Engineer: The target is an outer membrane protein with a beta-barrel domain, from Sphaerotilaceae.

Target sequence: MSHLRLTRTASLAAALLAATAAQAAGWQWLPMFNDPGYRAEPSLAITGNRVLPDTGPTANAFGLEFNANCGLVQSPDQRIRTHVNLSRTDKSGVKVTALELSPRYTVPLGGGLSVGVGPSVGAFQVSTPGLDRTLLGLGAAAGVNFRAGMLYTGFDVRYHATTSRDGVDHDPLTFGAKVGINF

Starting minibinder sequence: DILKKIEKEFKIMLTFFLDFVEKAADVNDDSAEAEEAKRAAKEIKKIIEEDDDDDDDDDDDDDEEFAKFFNEAMEIALAEASKADKKKSR

Predicted starting complex, target first:
């Protein structure tokens, strides 16, 4: 018990010191609430995805992506964008609905092009007749985006290592292309 | 084998993105940056084509499905962008 309490106290102290140092380096916490210059700059796109699971066949998934400047934590150079993907596949009687949250550090390349990379978490609802299971995943996402005025398009690669239930895991590797609008 | 499949799916989806870049750049073709993006997309597609001599067997149906899906999506996005430009011009 004392080792766990000491470890948790040390971890909390380290996190507070890191947050203080990040604040001093110009990192912003909760800019959507305390920075009057915060702009979400959202994009909304429809997506087409090839999903390569660890087990089972490659499947097409279609869905939506929303992304915006992150409002909970932001780098000094204002480069963190959060991507939310909702997609669904239906192949061979197996339906997978995926919800993914991927904050990405995004570097502009000029001309409306940018690249981003970051961690990702996801929830994957696998449905078959008579059985529904939700798997949780942790992984990474990377992508390239192009913005020309109101037009938005992009390409990304997303991977999640999922939990297993009843000996089944999913571990999808996803290649996505998207087209949509900025507003 | 799995690496080959990964590479094939990567190239297919990247090609759709590069096609979208070219189309988006054509709509906004009054900047040197748009022309640079268009030229870069064409060069990358050329590199992909040099590597793509092996085969294209099991994924042809998926390519048609995505092509139809994304052509329709691009037309919708271009129409919405045209409406927004007219509003800003007023």
């Amino acid at each position: 018990m004392s080792h766990l309490r000491l470890t948790r106290t040390a971890s909390l102290a380290a996190a507070l010191l890191a947050a203080t140092a990040a604040q001093a380096a110009g990192w912003q916490w909760l800019p959507m609430f305390n920075d009057p210059g915060y702009r979400a700059e959202p994009s909304l796109a429809i997506t087409g995805n090839r999903v390569l699971p660890d087990t089972g066949p490659t499947a097409n998934a279609f869905g939506l992506e929303f992304n915006a400047n992150c409002g909970l934590v932001q780098s000094p150079d204002q480069r963190i964008r959060t991507h939310v993907n909702l997609s669904r596949t239906d192949k061979s009687g197996v339906k997978v609905t995926a919800l993914e949250l991927s904050p990405r550090y995004t570097v502009p390349l000029g001309g409306g092009l940018s690249v981003g990379v970051g961690p990702s978490v996801g929830a994957f609802q696998v449905s078959t007749p008579g059985l529904d299971r939700t798997l949780l995943g942790l992984g990474a996402a990377a992508g390239v985006n192009f913005r020309a005025g109101m037009l938005y398009t992009g390409f990304d690669v997303r991977y999640h290592a999922t939990t297993s239930r009843d000996g089944v895991d999913h571990d999808p590797l996803t290649f996505g292309a998207k087209v949509g609008i900025n507003f | 084998d799995i690496l080959k499949k990964i590479e094939k799916e990567f190239k297919i989806m990247l090609t759709f993105f590069l096609d979208f870049v070219e189309k988006a750049a054509d709509v906004n073709d009054d900047s040197a940056e748009a022309e640079e993006a268009k030229r870069a997309a064409k060069e990358i597609k050329k590199i992909i084509e040099e590597d793509d001599d092996d085969d294209d067997d099991d994924d042809d149906d998926d390519d048609e499905e995505f092509a139809k899906f994304f052509n329709e999506a691009m037309e919708i996005a271009l129409a919405e962008a045209s409406k927004a430009d007219k509003k800003k011009s007023r």

Analyst: Every structure and binding outcome here is a computational prediction, not a measurement.

Engineer: What does F17M, in the binder's first helix, do?

Analyst: It is predicted to diminish binding. In the baseline, Phe17 lies across the target's Val144, Phe146, Thr153, Gly154 and Phe155, and with methionine the model cannot place the binder reliably. Glycine has no side chain, so Gly154 probably leaves a hollow that a flat ring fills better than a flexible chain. We keep the starting design.

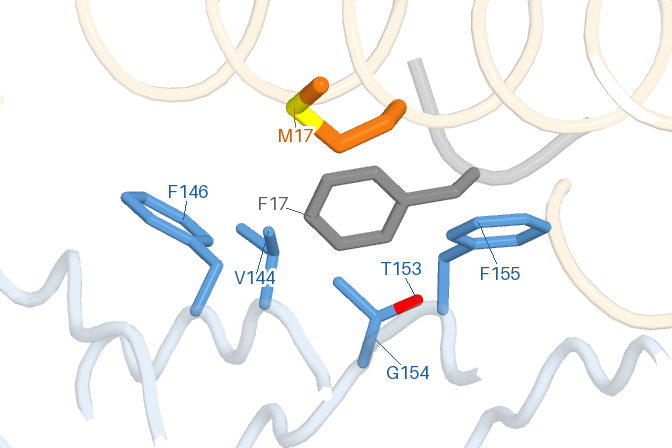
F17M beside the target's Val144, Phe146, Thr153, Gly154 and Phe155, with the old side chain gray, the new one orange and target residues blue. Throughout, dashed lines are the polar contacts of just the one model drawn; the discussion ignores those that don't recur across predictions.

Engineer: And E80Q, in the third helix?

Analyst: Predicted binding is essentially unchanged. The binder's Glu80 only grazes the target's Met150, and glutamine finds no lasting partner. The charge seems to contribute little at this edge of the interface, and the baseline stays.

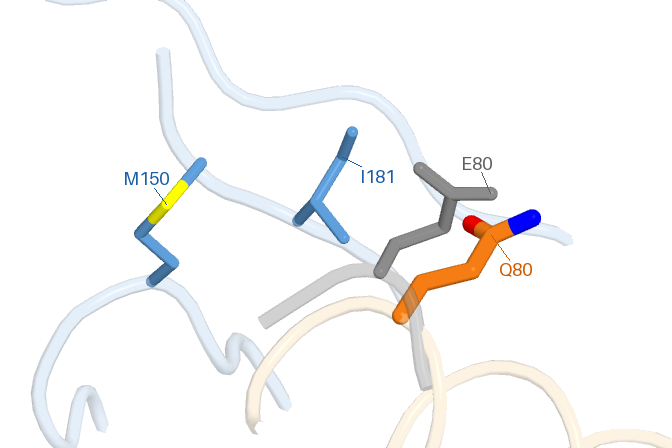
E80Q with the target's Met150 and Ile181.

Engineer: How does F10Q, in the first helix, fare?

Analyst: This mutant is a poorer predicted binder. The binder's Phe10 sits against the target's Phe155 and Phe175, whereas the glutamine version has no dependable docked position. A polar amide is presumably a poor replacement in a cluster of aromatic rings, so Phe10 remains.

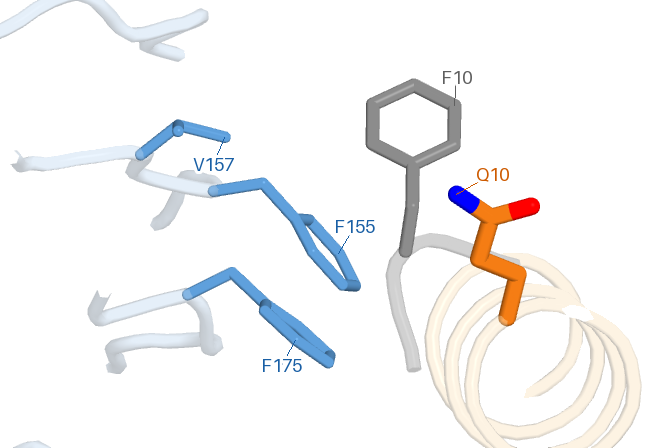
F10Q with the target's Phe155, Val157 and Phe175.

Engineer: Suppose we combine F20Y in the first helix with D62N in the third.

Analyst: The pair is expected to reduce affinity. In the baseline, Phe20 touches the target's Thr153, while Asp62 forms a salt bridge with the target's Arg50 and a hydrogen bond to its Asn60. The mutant's placement is uncertain. Either the added hydroxyl or the lost charge could be responsible, and neither substitution is kept.

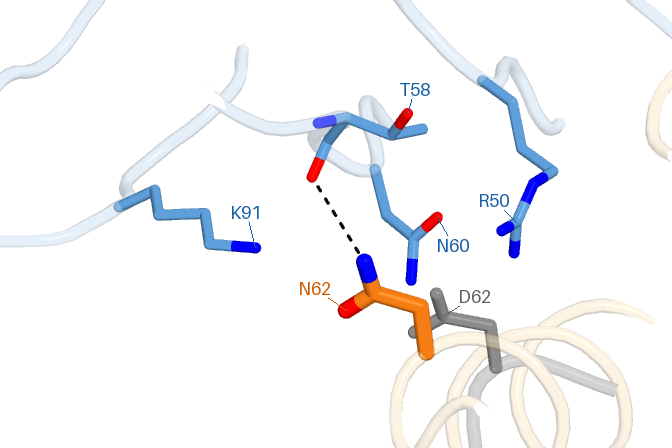
D62N with the target's Arg50, Thr58, Asn60 and Lys91.

Engineer: What about F69S, in the third helix?

Analyst: It is less likely to bind, by the model. The binder's Phe69 covers the target's Ile46, Thr47 and Phe62, and with serine no trustworthy complex emerges. A small polar side chain would probably leave that largely hydrophobic patch uncovered. The baseline holds.

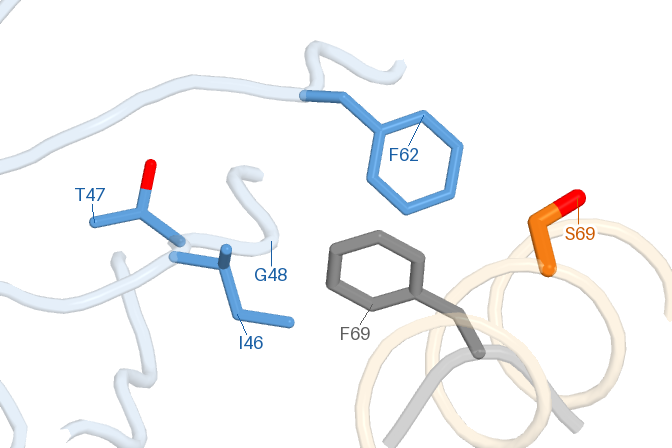
F69S with the target's Ile46, Thr47, Gly48 and Phe62.

Engineer: What happens with F17R together with M74L, in the third helix?

Analyst: This mutant is predicted to bind more weakly, so we keep neither substitution. The binder's Phe17 occupies the patch around the target's Gly154, and its Met74 touches the target's Val179; the mutant cannot be positioned with confidence. Putting a charge among nonpolar side chains is a plausible cause, but leucine's share cannot be separated out.

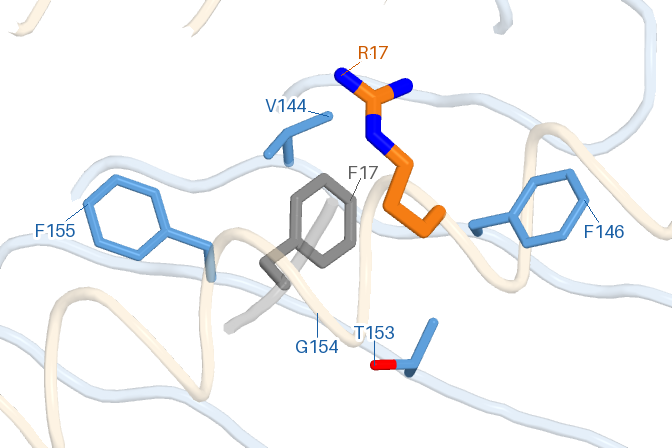
F17R, laid onto the earlier design's pose, with the target's Val144, Phe146, Thr153, Gly154 and Phe155.

Engineer: How does F69V compare with the baseline?

Analyst: Valine is predicted to diminish binding, and the binding mode is again unresolved. It is hydrophobic, but probably too short to span the target's Ile46 and Phe62 as the ring does. Its branching near the backbone also suits a helix less well. Phe69 stays in the binder.

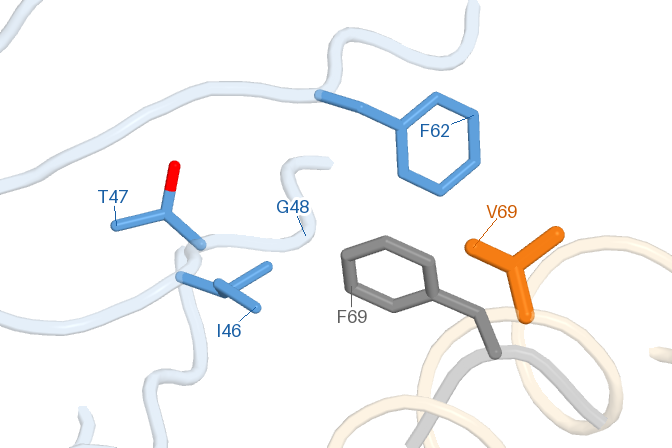
F69V with the target's Ile46, Thr47, Gly48 and Phe62.

Engineer: And F66H with F69N, about a helical turn apart?

Analyst: Together they make a poorer predicted binder. The baseline's Phe66 lies over the target's Gly48, Asn49, Arg50, Asn60 and Phe62, the last of which it shares with Phe69. With both replaced, the model settles on no clear arrangement. Making this face of the helix more polar is the likely cost, though I cannot divide it between the two. Both are dropped.

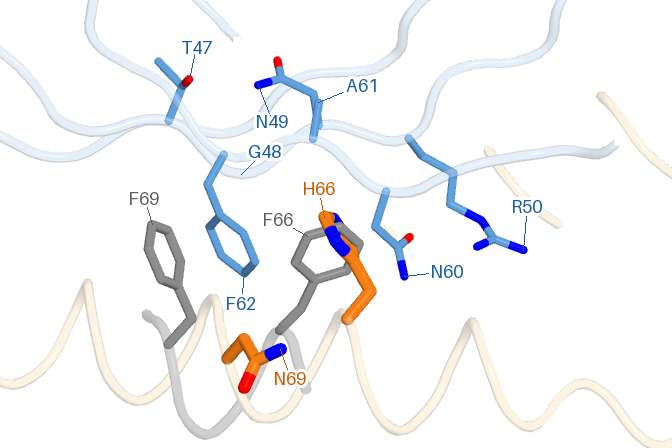
F66H and F69N with the target's Thr47, Gly48, Asn49, Arg50, Asn60, Ala61 and Phe62.

Engineer: What does F66N do alone?

Analyst: It is expected to reduce affinity, and the docking becomes unreliable. Although several target residues around the binder's Phe66 are polar, a short amide evidently does not suit the site. I infer that it needs a larger nonpolar surface over the target's Gly48 and Phe62. The starting design is still the baseline.

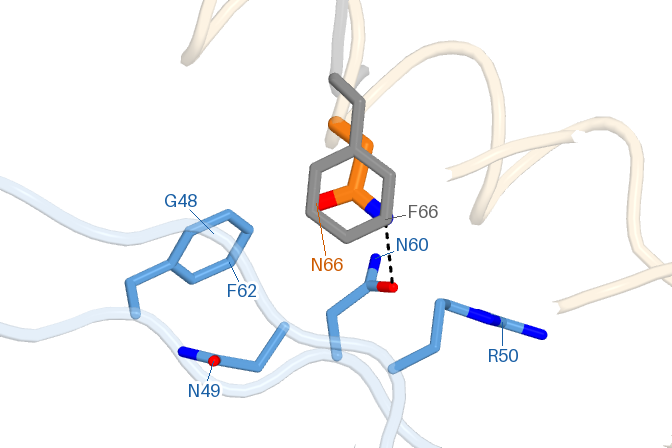
F66N with the target's Gly48, Asn49, Arg50, Asn60 and Phe62.

Engineer: What is the result for M74F?

Analyst: It is predicted to boost binding greatly. The binder's Met74 touches only the target's Val179, while phenylalanine keeps that contact and also reaches Leu151. Nearby, the binder's Ala77 comes to rest against the target's Gly180. The broad ring probably bridges the two aliphatic side chains and helps seat the helix. This mutant becomes the baseline.

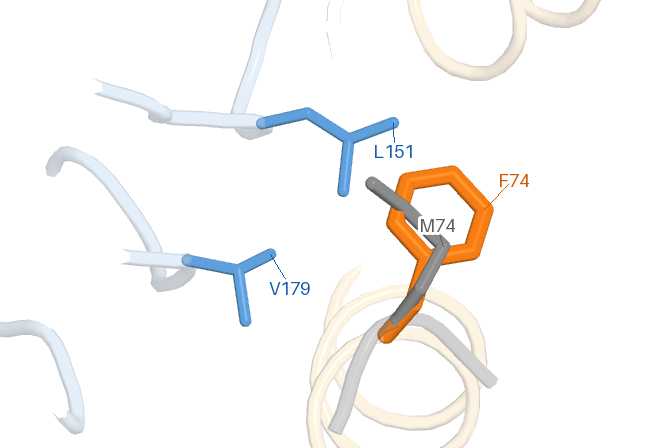
M74F with the target's Leu151 and Val179.

Engineer: What if we add I6L in the first helix and E80P in the third?

Analyst: That mutant is far less likely to bind, by the model. The baseline's Ile6 meets the target's Leu173 and Phe175, and its Glu80 just brushes the target's Ile181. After the substitutions there is no credible placement. Proline may disrupt the helix, since it lacks a backbone amide hydrogen, but leucine's different shape could also matter. We carry neither forward.

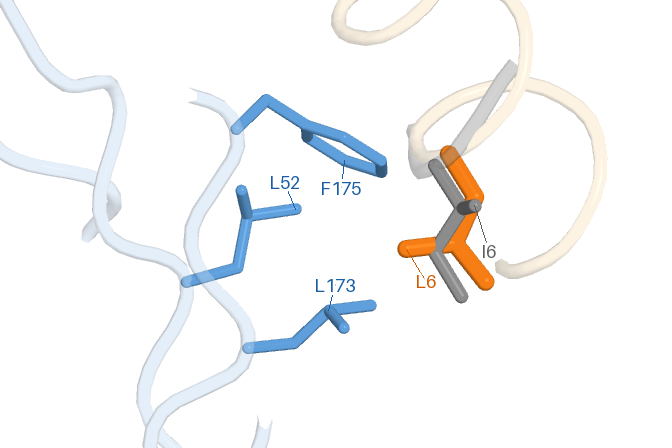
I6L with the target's Leu52, Leu173 and Phe175.

Engineer: How does F66M fare?

Analyst: It is predicted to bind more tightly, and it becomes the baseline. Methionine keeps the ring's contacts with the target's Gly48, Asn49, Asn60 and Phe62, but gives up Arg50. The binder's Asp62 loses its salt bridge to that arginine and gains a backbone hydrogen bond to Asn60. In the first helix, Met13 trades the target's Ala177 for Asn49, and Phe20 reaches the target's Lys178.

These mixed shifts offer no single explanation. Given the asparagine result, the site seems to want hydrophobic bulk without needing a ring, and flexibility may let the helices settle better.

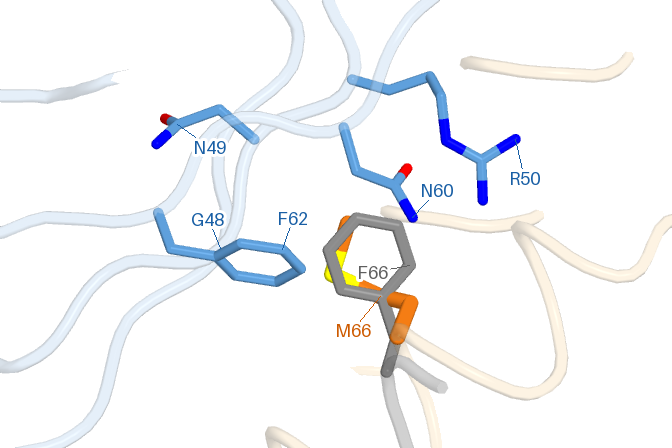
F66M with the target's Gly48, Asn49, Arg50, Asn60 and Phe62.

Engineer: What about F69E on this baseline?

Analyst: It is expected to reduce affinity sharply. The binder's Phe69 here touches the target's Ile46, Thr47, Gly48 and Phe62, and glutamate retains only Phe62. The binder's Ile76 also loses its contact with Ile46. A carboxylate has no charged partner in that patch, and the result fits a need for a large nonpolar side chain. Phe69 is retained.

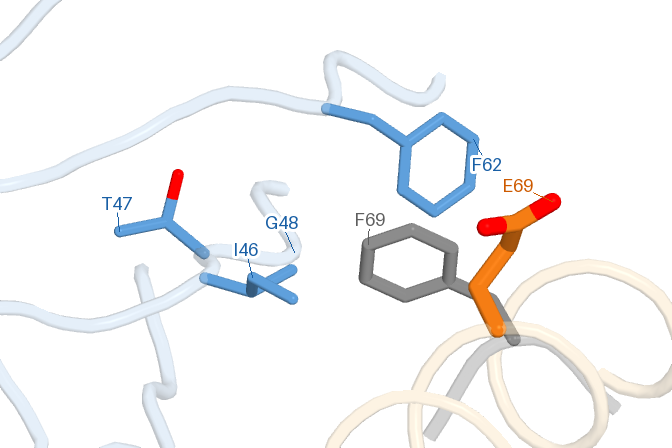
F69E with the target's Ile46, Thr47, Gly48 and Phe62.

Engineer: And F70M with F74W, both in the third helix?

Analyst: The combination is expected to enhance affinity. The binder's Met70 touches the target's Gly48 and Ala177, just as Phe70 does. In the current baseline, Phe74 contacts only the target's Val179, whereas Trp74 reaches Leu151 as well. The larger ring may span that gap more securely, but neither substitution appears alone, so the gain belongs to the pair. Both enter the baseline.

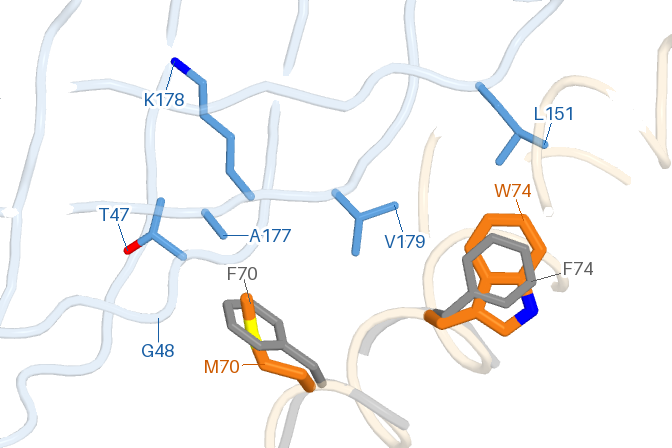
F70M and F74W with the target's Thr47, Gly48, Leu151, Ala177, Lys178 and Val179.

Engineer: What do E9D in the first helix and D63E in the third do together?

Analyst: They leave expected affinity about where it is. The binder's shorter Asp9 keeps Glu9's salt bridge to the target's Arg50 and its contact with Phe175, but loses Leu52 and Thr58. The binder's Asp63 also pairs with Arg50, while Glu63 has no stable partner.

Elsewhere, the binder's Lys5 loses its hydrogen bond to the target's Thr58. The binder's Ile6 trades Leu173 for Leu52, its Met13 trades Asn49 for Gly176, and its Phe20 gains Ala177. The gains and losses may roughly cancel, and the baseline stands.

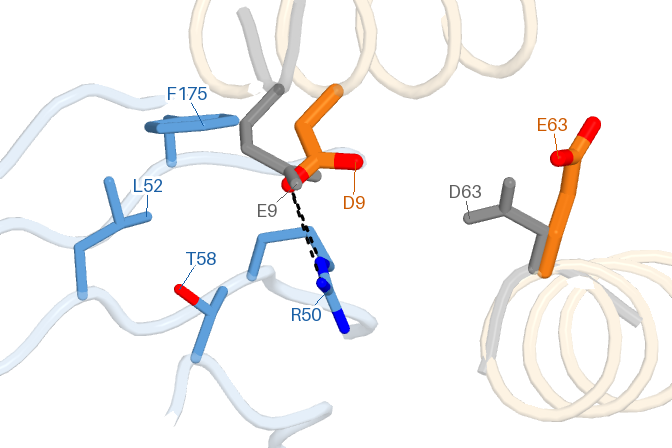
E9D and D63E with the target's Arg50, Leu52, Thr58 and Phe175.

Engineer: What about S31N, in the loop after the first helix?

Analyst: It makes no real difference to predicted binding. Neither serine nor asparagine holds a contact with the target, which probably explains the tolerance. The binder's Ala37, in the second helix, picks up the target's Leu113 without evident benefit. We keep Ser31.

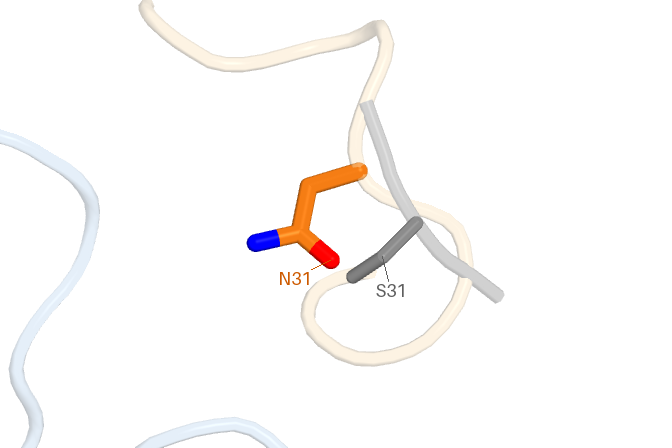
S31N, with no target residue close enough to be drawn.

Engineer: Which design is best overall?

Analyst: The one carrying F66M, F70M and M74W relative to the start. It is a far better predicted binder, and the model is confident of its interface.

Final sequence: DILKKIEKEFKIMLTFFLDFVEKAADVNDDSAEAEEAKRAAKEIKKIIEEDDDDDDDDDDDDDEEMAKFMNEAWEIALAEASKADKKKSR

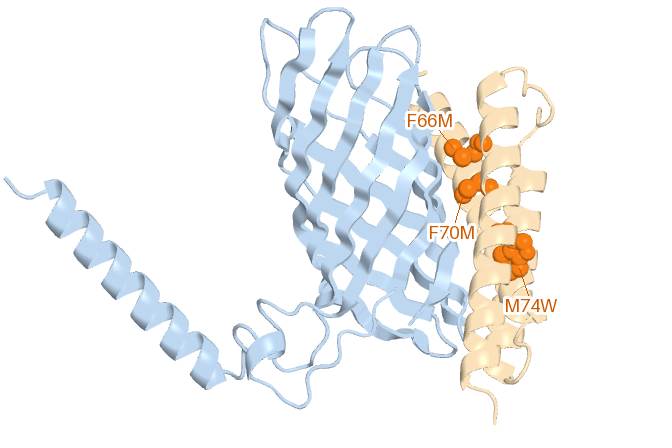
The whole final complex, with the target pale blue, the binder pale orange and the side chains that differ from the start as orange spheres.

Engineer: So what does this target want from a binder?

Analyst: The predictions favor hydrophobic helix faces laid across its strands. In the binder's first helix, they favor Phe10 against the target's Phe155 and Phe175, and Phe17 over Gly154, where even methionine falls short. In the third helix, they favor methionine at 66 over the target's Gly48, phenylalanine at 69 between Ile46 and Phe62, and a large aromatic at 74 bridging Leu151 and Val179. Methionine at 70 is supported only together with tryptophan at 74.

Acidic binder residues flank the target's Arg50, but individual salt bridges there appear dispensable. Binder position 31 tolerates asparagine and position 80 glutamine, though proline at 80 is suspect. Above all, the predictions argue against polar or charged side chains at binder positions 10, 17, 66 and 69, and against shrinking the rings at 17 and 69.